Mutating an antibody Fv against a Paenibacillus DUF2533 family protein

A phenylalanine on a helix near the target's C-terminus marked this site, touched by both the heavy chain (HC) and light chain (LC) of the starting antibody. The target was a DUF2533 family protein from Paenibacillus. All structures and outcomes here were computed: a prediction, never an assay, settled each comparison.

Target sequence: MNVHEAITKHTQKQHAHLERFMELENERELAIEQAVALCAAGLPFNVEPINAATARINSHAQKGISPTRVFVTEEMLREFAKSKR

Starting Fv: VH: QVQLPESGPRLVKPSETLSLTCSVSGESIGIGLFDWTWIRQHPGKGLEWIGNIDYRLITSYSPSLKTRLTISIDTSKNQFYLRLNSATAADTAVYYCARMHLKRRPFRNDPYDGEVWGQGTTVTVSS VL: DIVMTQSPLSLPVTPGEPASISCRSSQSLLGYNGKNYLDWYLQKPGQSPQLLIYLASNRASGVPDRFSGSGSGTYFTLKISRVEAEDVGVYYCMQTYQPPPTFGQGTKVEIK

A model of the two together, with the target as the first chain:
Amino acid sequence: MNVHEAITKHTQKQHAHLERFMELENERELAIEQAVALCAAGLPFNVEPINAATARINSHAQKGISPTRVFVTEEMLREFAKSKR
Amino acid sequence: QVQLPESGPRLVKPSETLSLTCSVSGESIGIGLFDWTWIRQHPGKGLEWIGNIDYRLITSYSPSLKTRLTISIDTSKNQFYLRLNSATAADTAVYYCARMHLKRRPFRNDPYDGEVWGQGTTVTVSS
Amino acid sequence: DIVMTQSPLSLPVTPGEPASISCRSSQSLLGYNGKNYLDWYLQKPGQSPQLLIYLASNRASGVPDRFSGSGSGTYFTLKISRVEAEDVGVYYCMQTYQPPPTFGQGTKVEIK
């Protein structure tokens, strides 16, 4: 494998790693939006879908270079939902 | 290195549509959690936010412009667009596109990623 | 809309001396996470704006340490410990606490 092929293969692998991260992040963002909407409406909400996605994101970060995320408590979500945005 | 050149007509006649393109190079527009943003600056004046769009196609528009404004994205061309209908002389400005973090995304501890601006393009609305 | 008010609007400076710019918001920019959603920009003559300070006090990458930001809630300050000739331009504060994002009117810094 020449230097150009090695660089190209490495770049493609990092790109694919980040694409997978973005899929997991989108799942987490949707779960946050759903939980915030329920909380703001005074309805029962669940942080477990958020934290399941968080766990997958953090597991993925062990396999390459990508961000990690924090786990969310009901208290954290209630405090965020009380803000005007 | 990420770059965001703006392009489009420099002269627009009143009542016509002002249309601009921001071409993103150096990264995929669909991979980042950014707000792809339009900002303008009237001659001799300050900065005014126009609107932004993210990879999920969620838009946010300036209240004063929203009835005339469309921002869209084409991830396959790695571009996003500004359309401002019914142009008037008041729309004469330098228009910038930018990659920004404007939407609050809770429960993240990341530092801000580098913000990137285009070089700006002057659009004149005149008969 | 959150109104951002800068002072002064014009700031003539002598190189080597300190400079200070203030920014007030019409409502608190302090988030539930203890962070203030206030950014500072510099637009040098003929250039696009560049981010200097984010979240009230964090320098953006490549920004010299003579720039510092402080403040919380509704009042914020940008300080330049020793002004250099390259620091001339218009400084803007901007809030990202809630839509629409809004800018201050700008402070023009120039060598006197």

Numbering runs sequentially along each chain. Antibody residues carry HC or LC, and all others belong to the target. Each step was made on the parent, the best design up to that point.

At the start, HC Phe107 in CDR-H3 lay against a hydrophobic patch of target Ile32, Val72, Met76, Leu77 and Phe80, with a backbone hydrogen bond to Arg28. CDR-H1 and CDR-H2 ran along the stretch from His15 to Glu33.

1. HC proline 106 to arginine, in CDR-H3, raised computed binding. The proline had rested on Phe80. Arginine kept that contact and added a salt bridge to Glu79 and a hydrogen bond to Ser83, suggesting that its long, charged side chain suited the patch's polar rim. Elsewhere, HC Arg104 paired with Glu29, while LC Tyr32 moved from Phe80 to Glu75. This design became the parent.

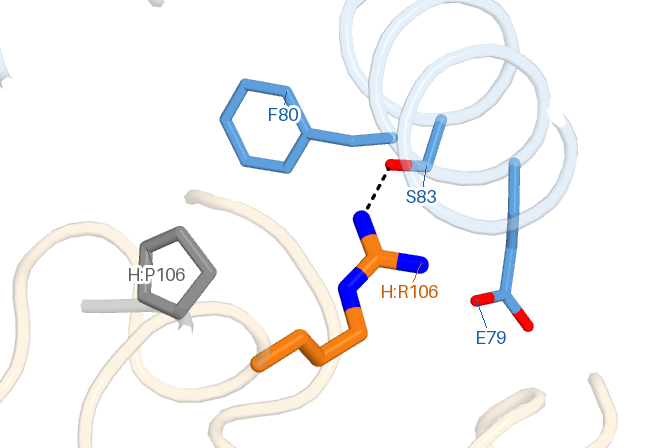
HC proline 106 to arginine beside Glu79, Phe80 and Ser83, with the old side chain gray, the new one orange and target residues blue. Only one of the repeated predictions is pictured each time, with dashes for its possible hydrogen bonds; some don't hold up in repeat predictions, and the text doesn't count them.

2. HC phenylalanine 107 to tryptophan ranked far worse than the parent. The phenylalanine had nestled in the hydrophobic patch, whereas the variant could not be placed reliably on the target. The larger ring may not have fitted with the loop as it stood.

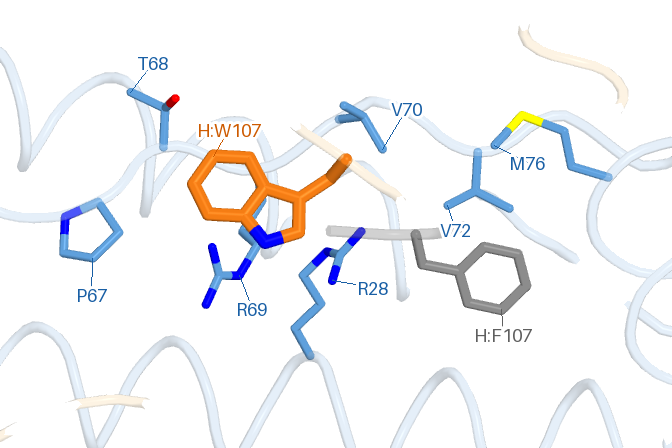
HC phenylalanine 107 to tryptophan, overlaid on the parent's pose near Arg28, Val70, Val72 and Met76.

3. HC phenylalanine 107 to valine scored far below the parent. No dependable binding arrangement emerged. Valine is hydrophobic too, but was probably too short to span the patch from Ile32 to Phe80.

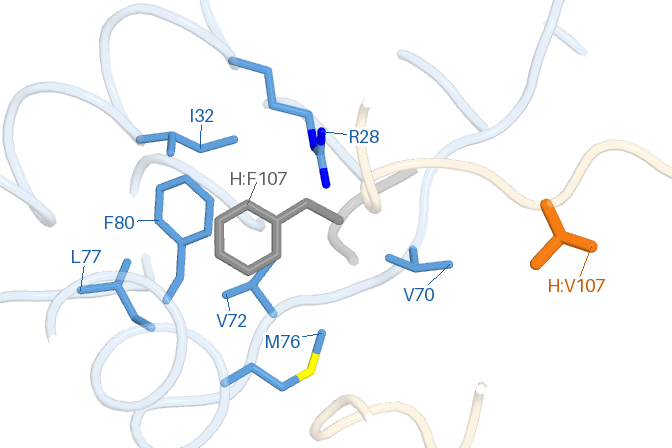
HC phenylalanine 107 to valine, overlaid near Ile32, Leu77 and Phe80.

4. HC phenylalanine 107 to tryptophan, together with LC leucine 30 to valine in CDR-L1, gave a much poorer predicted binder. LC Leu30 had only grazed Glu79, and the new complex was too uncertain to interpret. Tryptophan alone had done similar damage in step 2, so the LC mutation evidently offered no rescue.

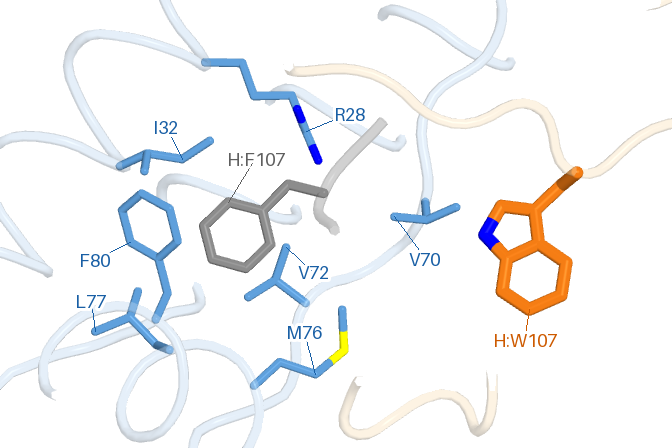
HC phenylalanine 107 to tryptophan, overlaid near Arg28, Ile32 and Phe80.

5. With HC leucine 33 to alanine, in CDR-H1, computed binding went up. The parent's leucine touched Phe21, and the much smaller alanine still did, while HC Lys103 gained a salt bridge to Glu29. Trimming the side chain may have let CDR-H3 settle nearer that acidic residue. The new parent carried HC Ala33 and HC Arg106.

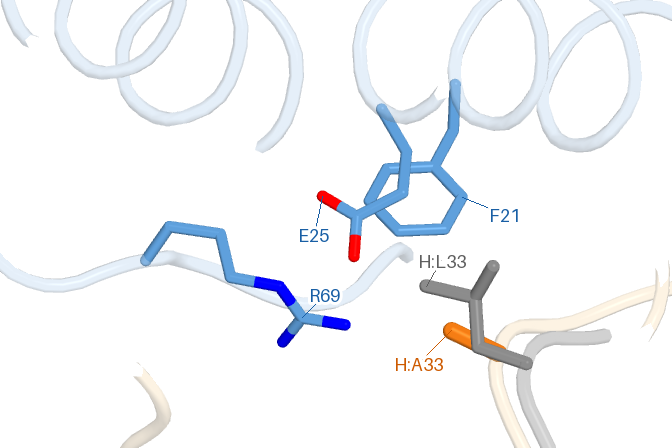
HC leucine 33 to alanine beside Phe21, Glu25 and Arg69.

6. HC phenylalanine 107 to tryptophan, made on this parent, ranked far worse. The phenylalanine's contacts with the patch again gave way to an unresolved complex. Any room freed by HC Ala33 was apparently not enough for the bigger ring.

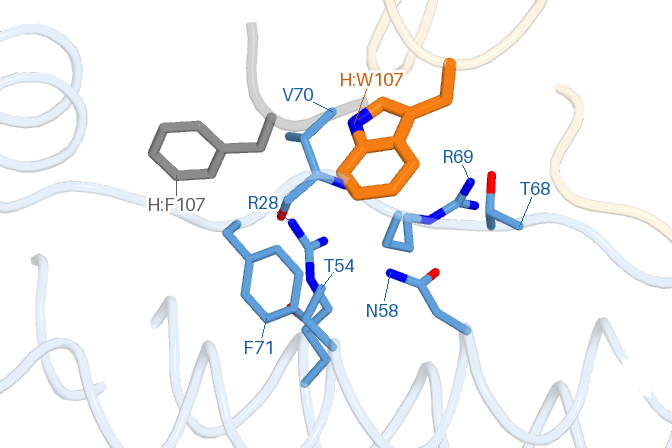
HC phenylalanine 107 to tryptophan, overlaid near Arg28, Thr68, Arg69 and Val70.

7. HC phenylalanine 107 to leucine and HC asparagine 109 to phenylalanine together sent computed binding sharply down. HC Asn109 had hydrogen-bonded to Thr68 and leaned on Arg69 and Val70. The variant, which had no trustworthy placement, gave up both an aromatic ring in the patch and a polar amide nearby, so neither mutation could be blamed alone.

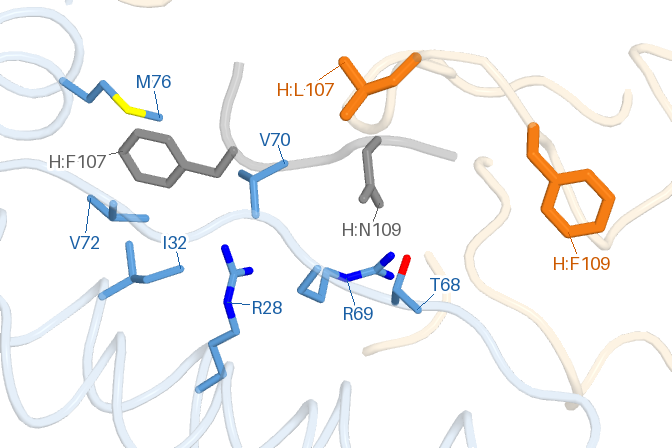
HC phenylalanine 107 to leucine and HC asparagine 109 to phenylalanine, overlaid near Ile32, Thr68, Arg69 and Val70.

8. HC arginine 106 to proline, combined with HC phenylalanine 107 to tryptophan, scored above the parent. The restored proline gave up the bonds to Glu79 and Ser83 and lay against Met76 and Phe80. Tryptophan kept the backbone bond to Arg28, pressed against Arg28, Ile32, Leu77 and Phe80, and added a hydrogen bond to Glu29, which a phenylalanine ring cannot donate. HC Tyr55 gained a hydrogen bond to Glu25, HC Arg105 reached Phe80 and HC Arg108 paired with Glu29, while CDR-H1 let go of His15 and Phe21. Only the proline separated this design from step 6, so tryptophan's fate depended on its neighbor, perhaps because proline's constrained backbone aimed the ring differently. Both mutations joined HC Ala33 in the new parent.

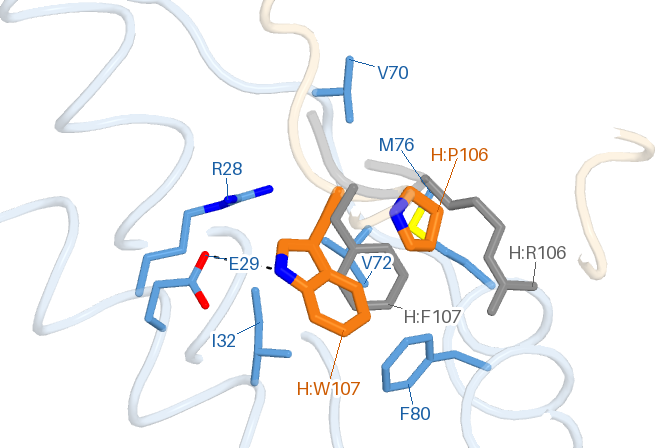
HC arginine 106 to proline and HC phenylalanine 107 to tryptophan beside Arg28, Glu29, Ile32, Met76 and Phe80.

9. HC asparagine 109 to tyrosine made a far poorer predicted binder. In this parent the asparagine sat against Val70, in a target loop, and the variant's position was left in doubt. An aromatic ring may be too bulky here, which would also fit step 7.

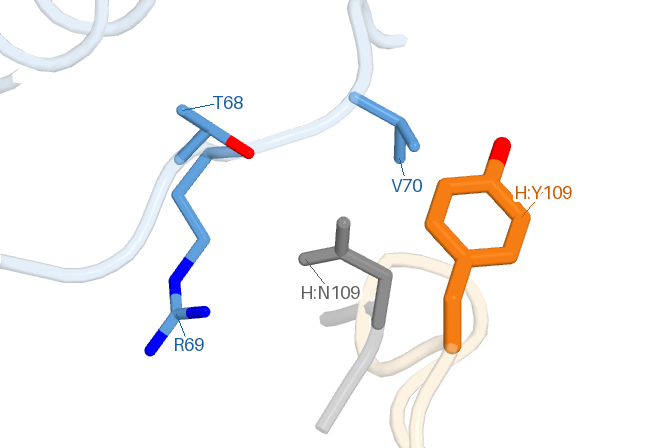
HC asparagine 109 to tyrosine, overlaid near Thr68, Arg69 and Val70.

10. HC arginine 105 to glycine, in CDR-H3, ranked much worse. The arginine had covered Phe80, though close to the like charge of Arg85. Removing that possible repulsion yielded no credible complex. Lost packing or a more flexible loop may have outweighed any relief.

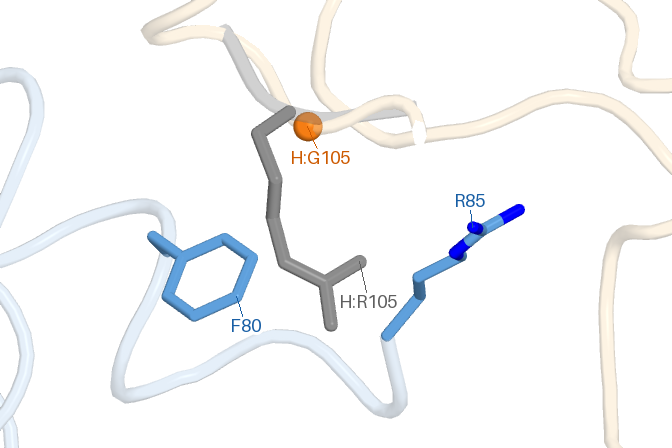
HC arginine 105 to glycine beside Phe80 and Arg85.

11. LC tyrosine 97 to lysine, in CDR-L3, lowered computed binding. The tyrosine had hydrogen-bonded to the backbone of Ser83 and held Arg85 through packing and a backbone hydrogen bond. Lysine made no lasting contact, and LC Tyr37 also lost Arg85, although HC Trp107 reached Val36. A flexible, positive side chain was plausibly a poor substitute for a ring lying against arginine.

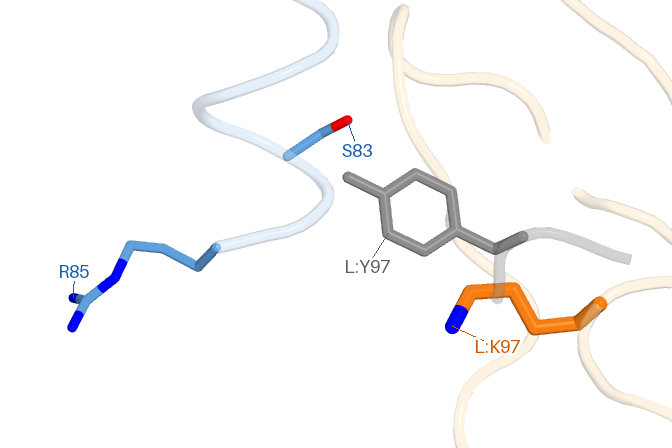
LC tyrosine 97 to lysine beside Ser83 and Arg85.

12. HC tyrosine 55 to aspartate, in CDR-H2, scored far below the parent. The tyrosine had lain across Met22 and Glu25, hydrogen-bonding to the latter. The variant found no convincing position, probably because aspartate removed the ring and brought negative charge to an acidic helix face.

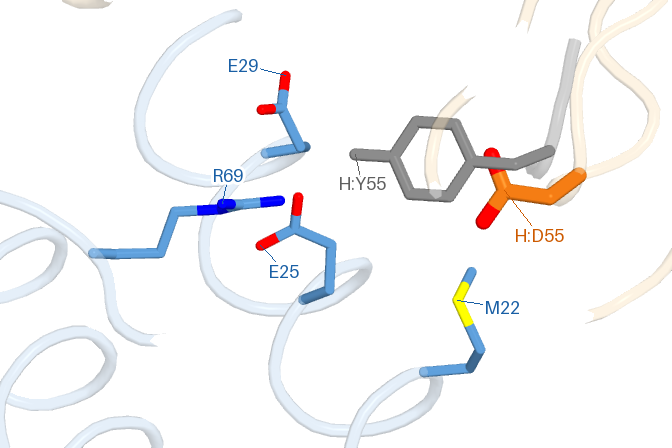
HC tyrosine 55 to aspartate, overlaid near Met22, Glu25 and Glu29.

13. After HC arginine 56 to serine, also in CDR-H2, computed binding went down steeply. The arginine had formed salt bridges with Glu29 and Glu33 and a hydrogen bond to Asn26. The new contacts could not be established, but a short, neutral serine was unlikely to replace that reach or charge.

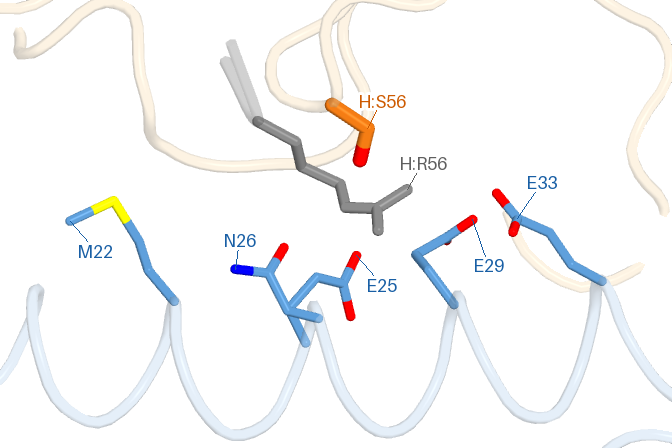
HC arginine 56 to serine beside Asn26, Glu29 and Glu33.

14. LC asparagine 33 to leucine, in CDR-L1, was a poorer predicted binder than the parent. Asparagine had merely brushed Glu79, whereas leucine sat against it, and other antibody residues gained contacts with Pro67, Val36 and Phe80. The added contacts did not explain the decline.

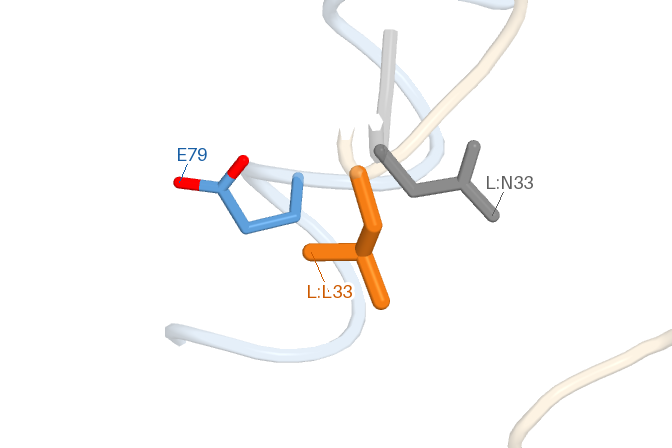
LC asparagine 33 to leucine beside Glu79.

15. LC tyrosine 97 to leucine ranked far worse. Leucine kept none of the tyrosine's hold on Ser83 and Arg85. LC Tyr37 again lost Arg85, and HC Trp107 lost its hydrogen bond to Glu29. Since a neutral replacement also fell short, the missing ring and hydroxyl seemed a likelier common cause than lysine's charge.

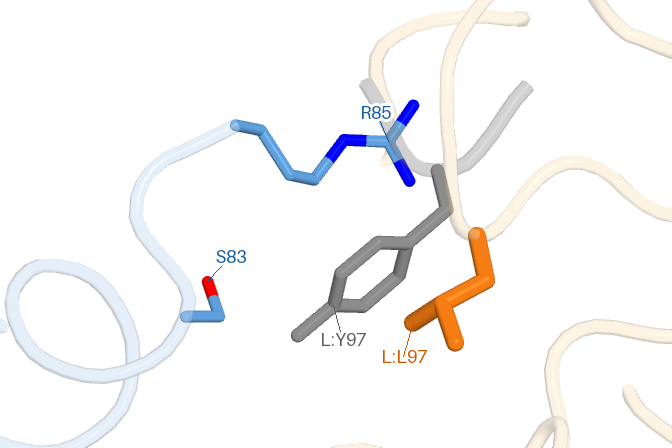
LC tyrosine 97 to leucine beside Ser83 and Arg85.

The best design came from step 8 and ranked far better than the start, with moderate confidence in its predicted interface. Its net mutations were HC leucine 33 to alanine and HC phenylalanine 107 to tryptophan.

Final Fv: VH: QVQLPESGPRLVKPSETLSLTCSVSGESIGIGAFDWTWIRQHPGKGLEWIGNIDYRLITSYSPSLKTRLTISIDTSKNQFYLRLNSATAADTAVYYCARMHLKRRPWRNDPYDGEVWGQGTTVTVSS VL: DIVMTQSPLSLPVTPGEPASISCRSSQSLLGYNGKNYLDWYLQKPGQSPQLLIYLASNRASGVPDRFSGSGSGTYFTLKISRVEAEDVGVYYCMQTYQPPPTFGQGTKVEIK

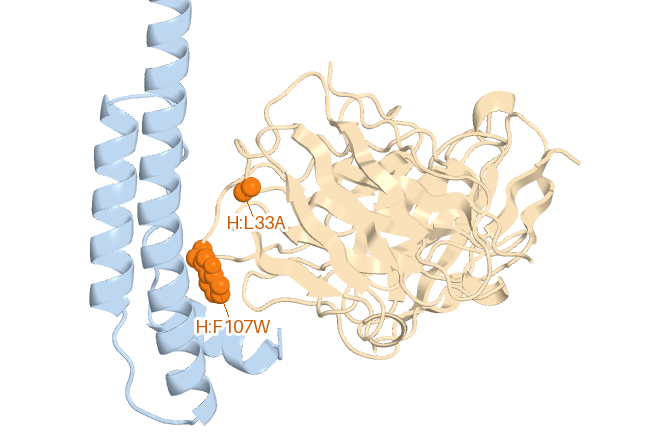
The final complex, with the target pale blue, the antibody pale orange and side chains that differ from the start as orange spheres.

Against this target, the predictions favored a large aromatic at HC 107 to cover Ile32, Leu77 and Phe80. Tryptophan suited it only beside HC Pro106, while phenylalanine did better beside HC Arg106, so these positions are best chosen together. The acidic helix face favored a hydrogen-bonding ring at HC Tyr55 and positive charge at HC Arg56, with HC Arg108 also pairing there. The target's C-terminal end favored the ring and hydroxyl of LC Tyr97. Around these, the predictions preferred a small residue at HC 33, a long arginine at HC 105, and asparagine at HC 109 and LC 33. They argued against small aliphatic residues at HC 107, aromatics at HC 109, acid at HC 55, leucine at LC 33, and stripping the side chain from HC 56 or HC 105.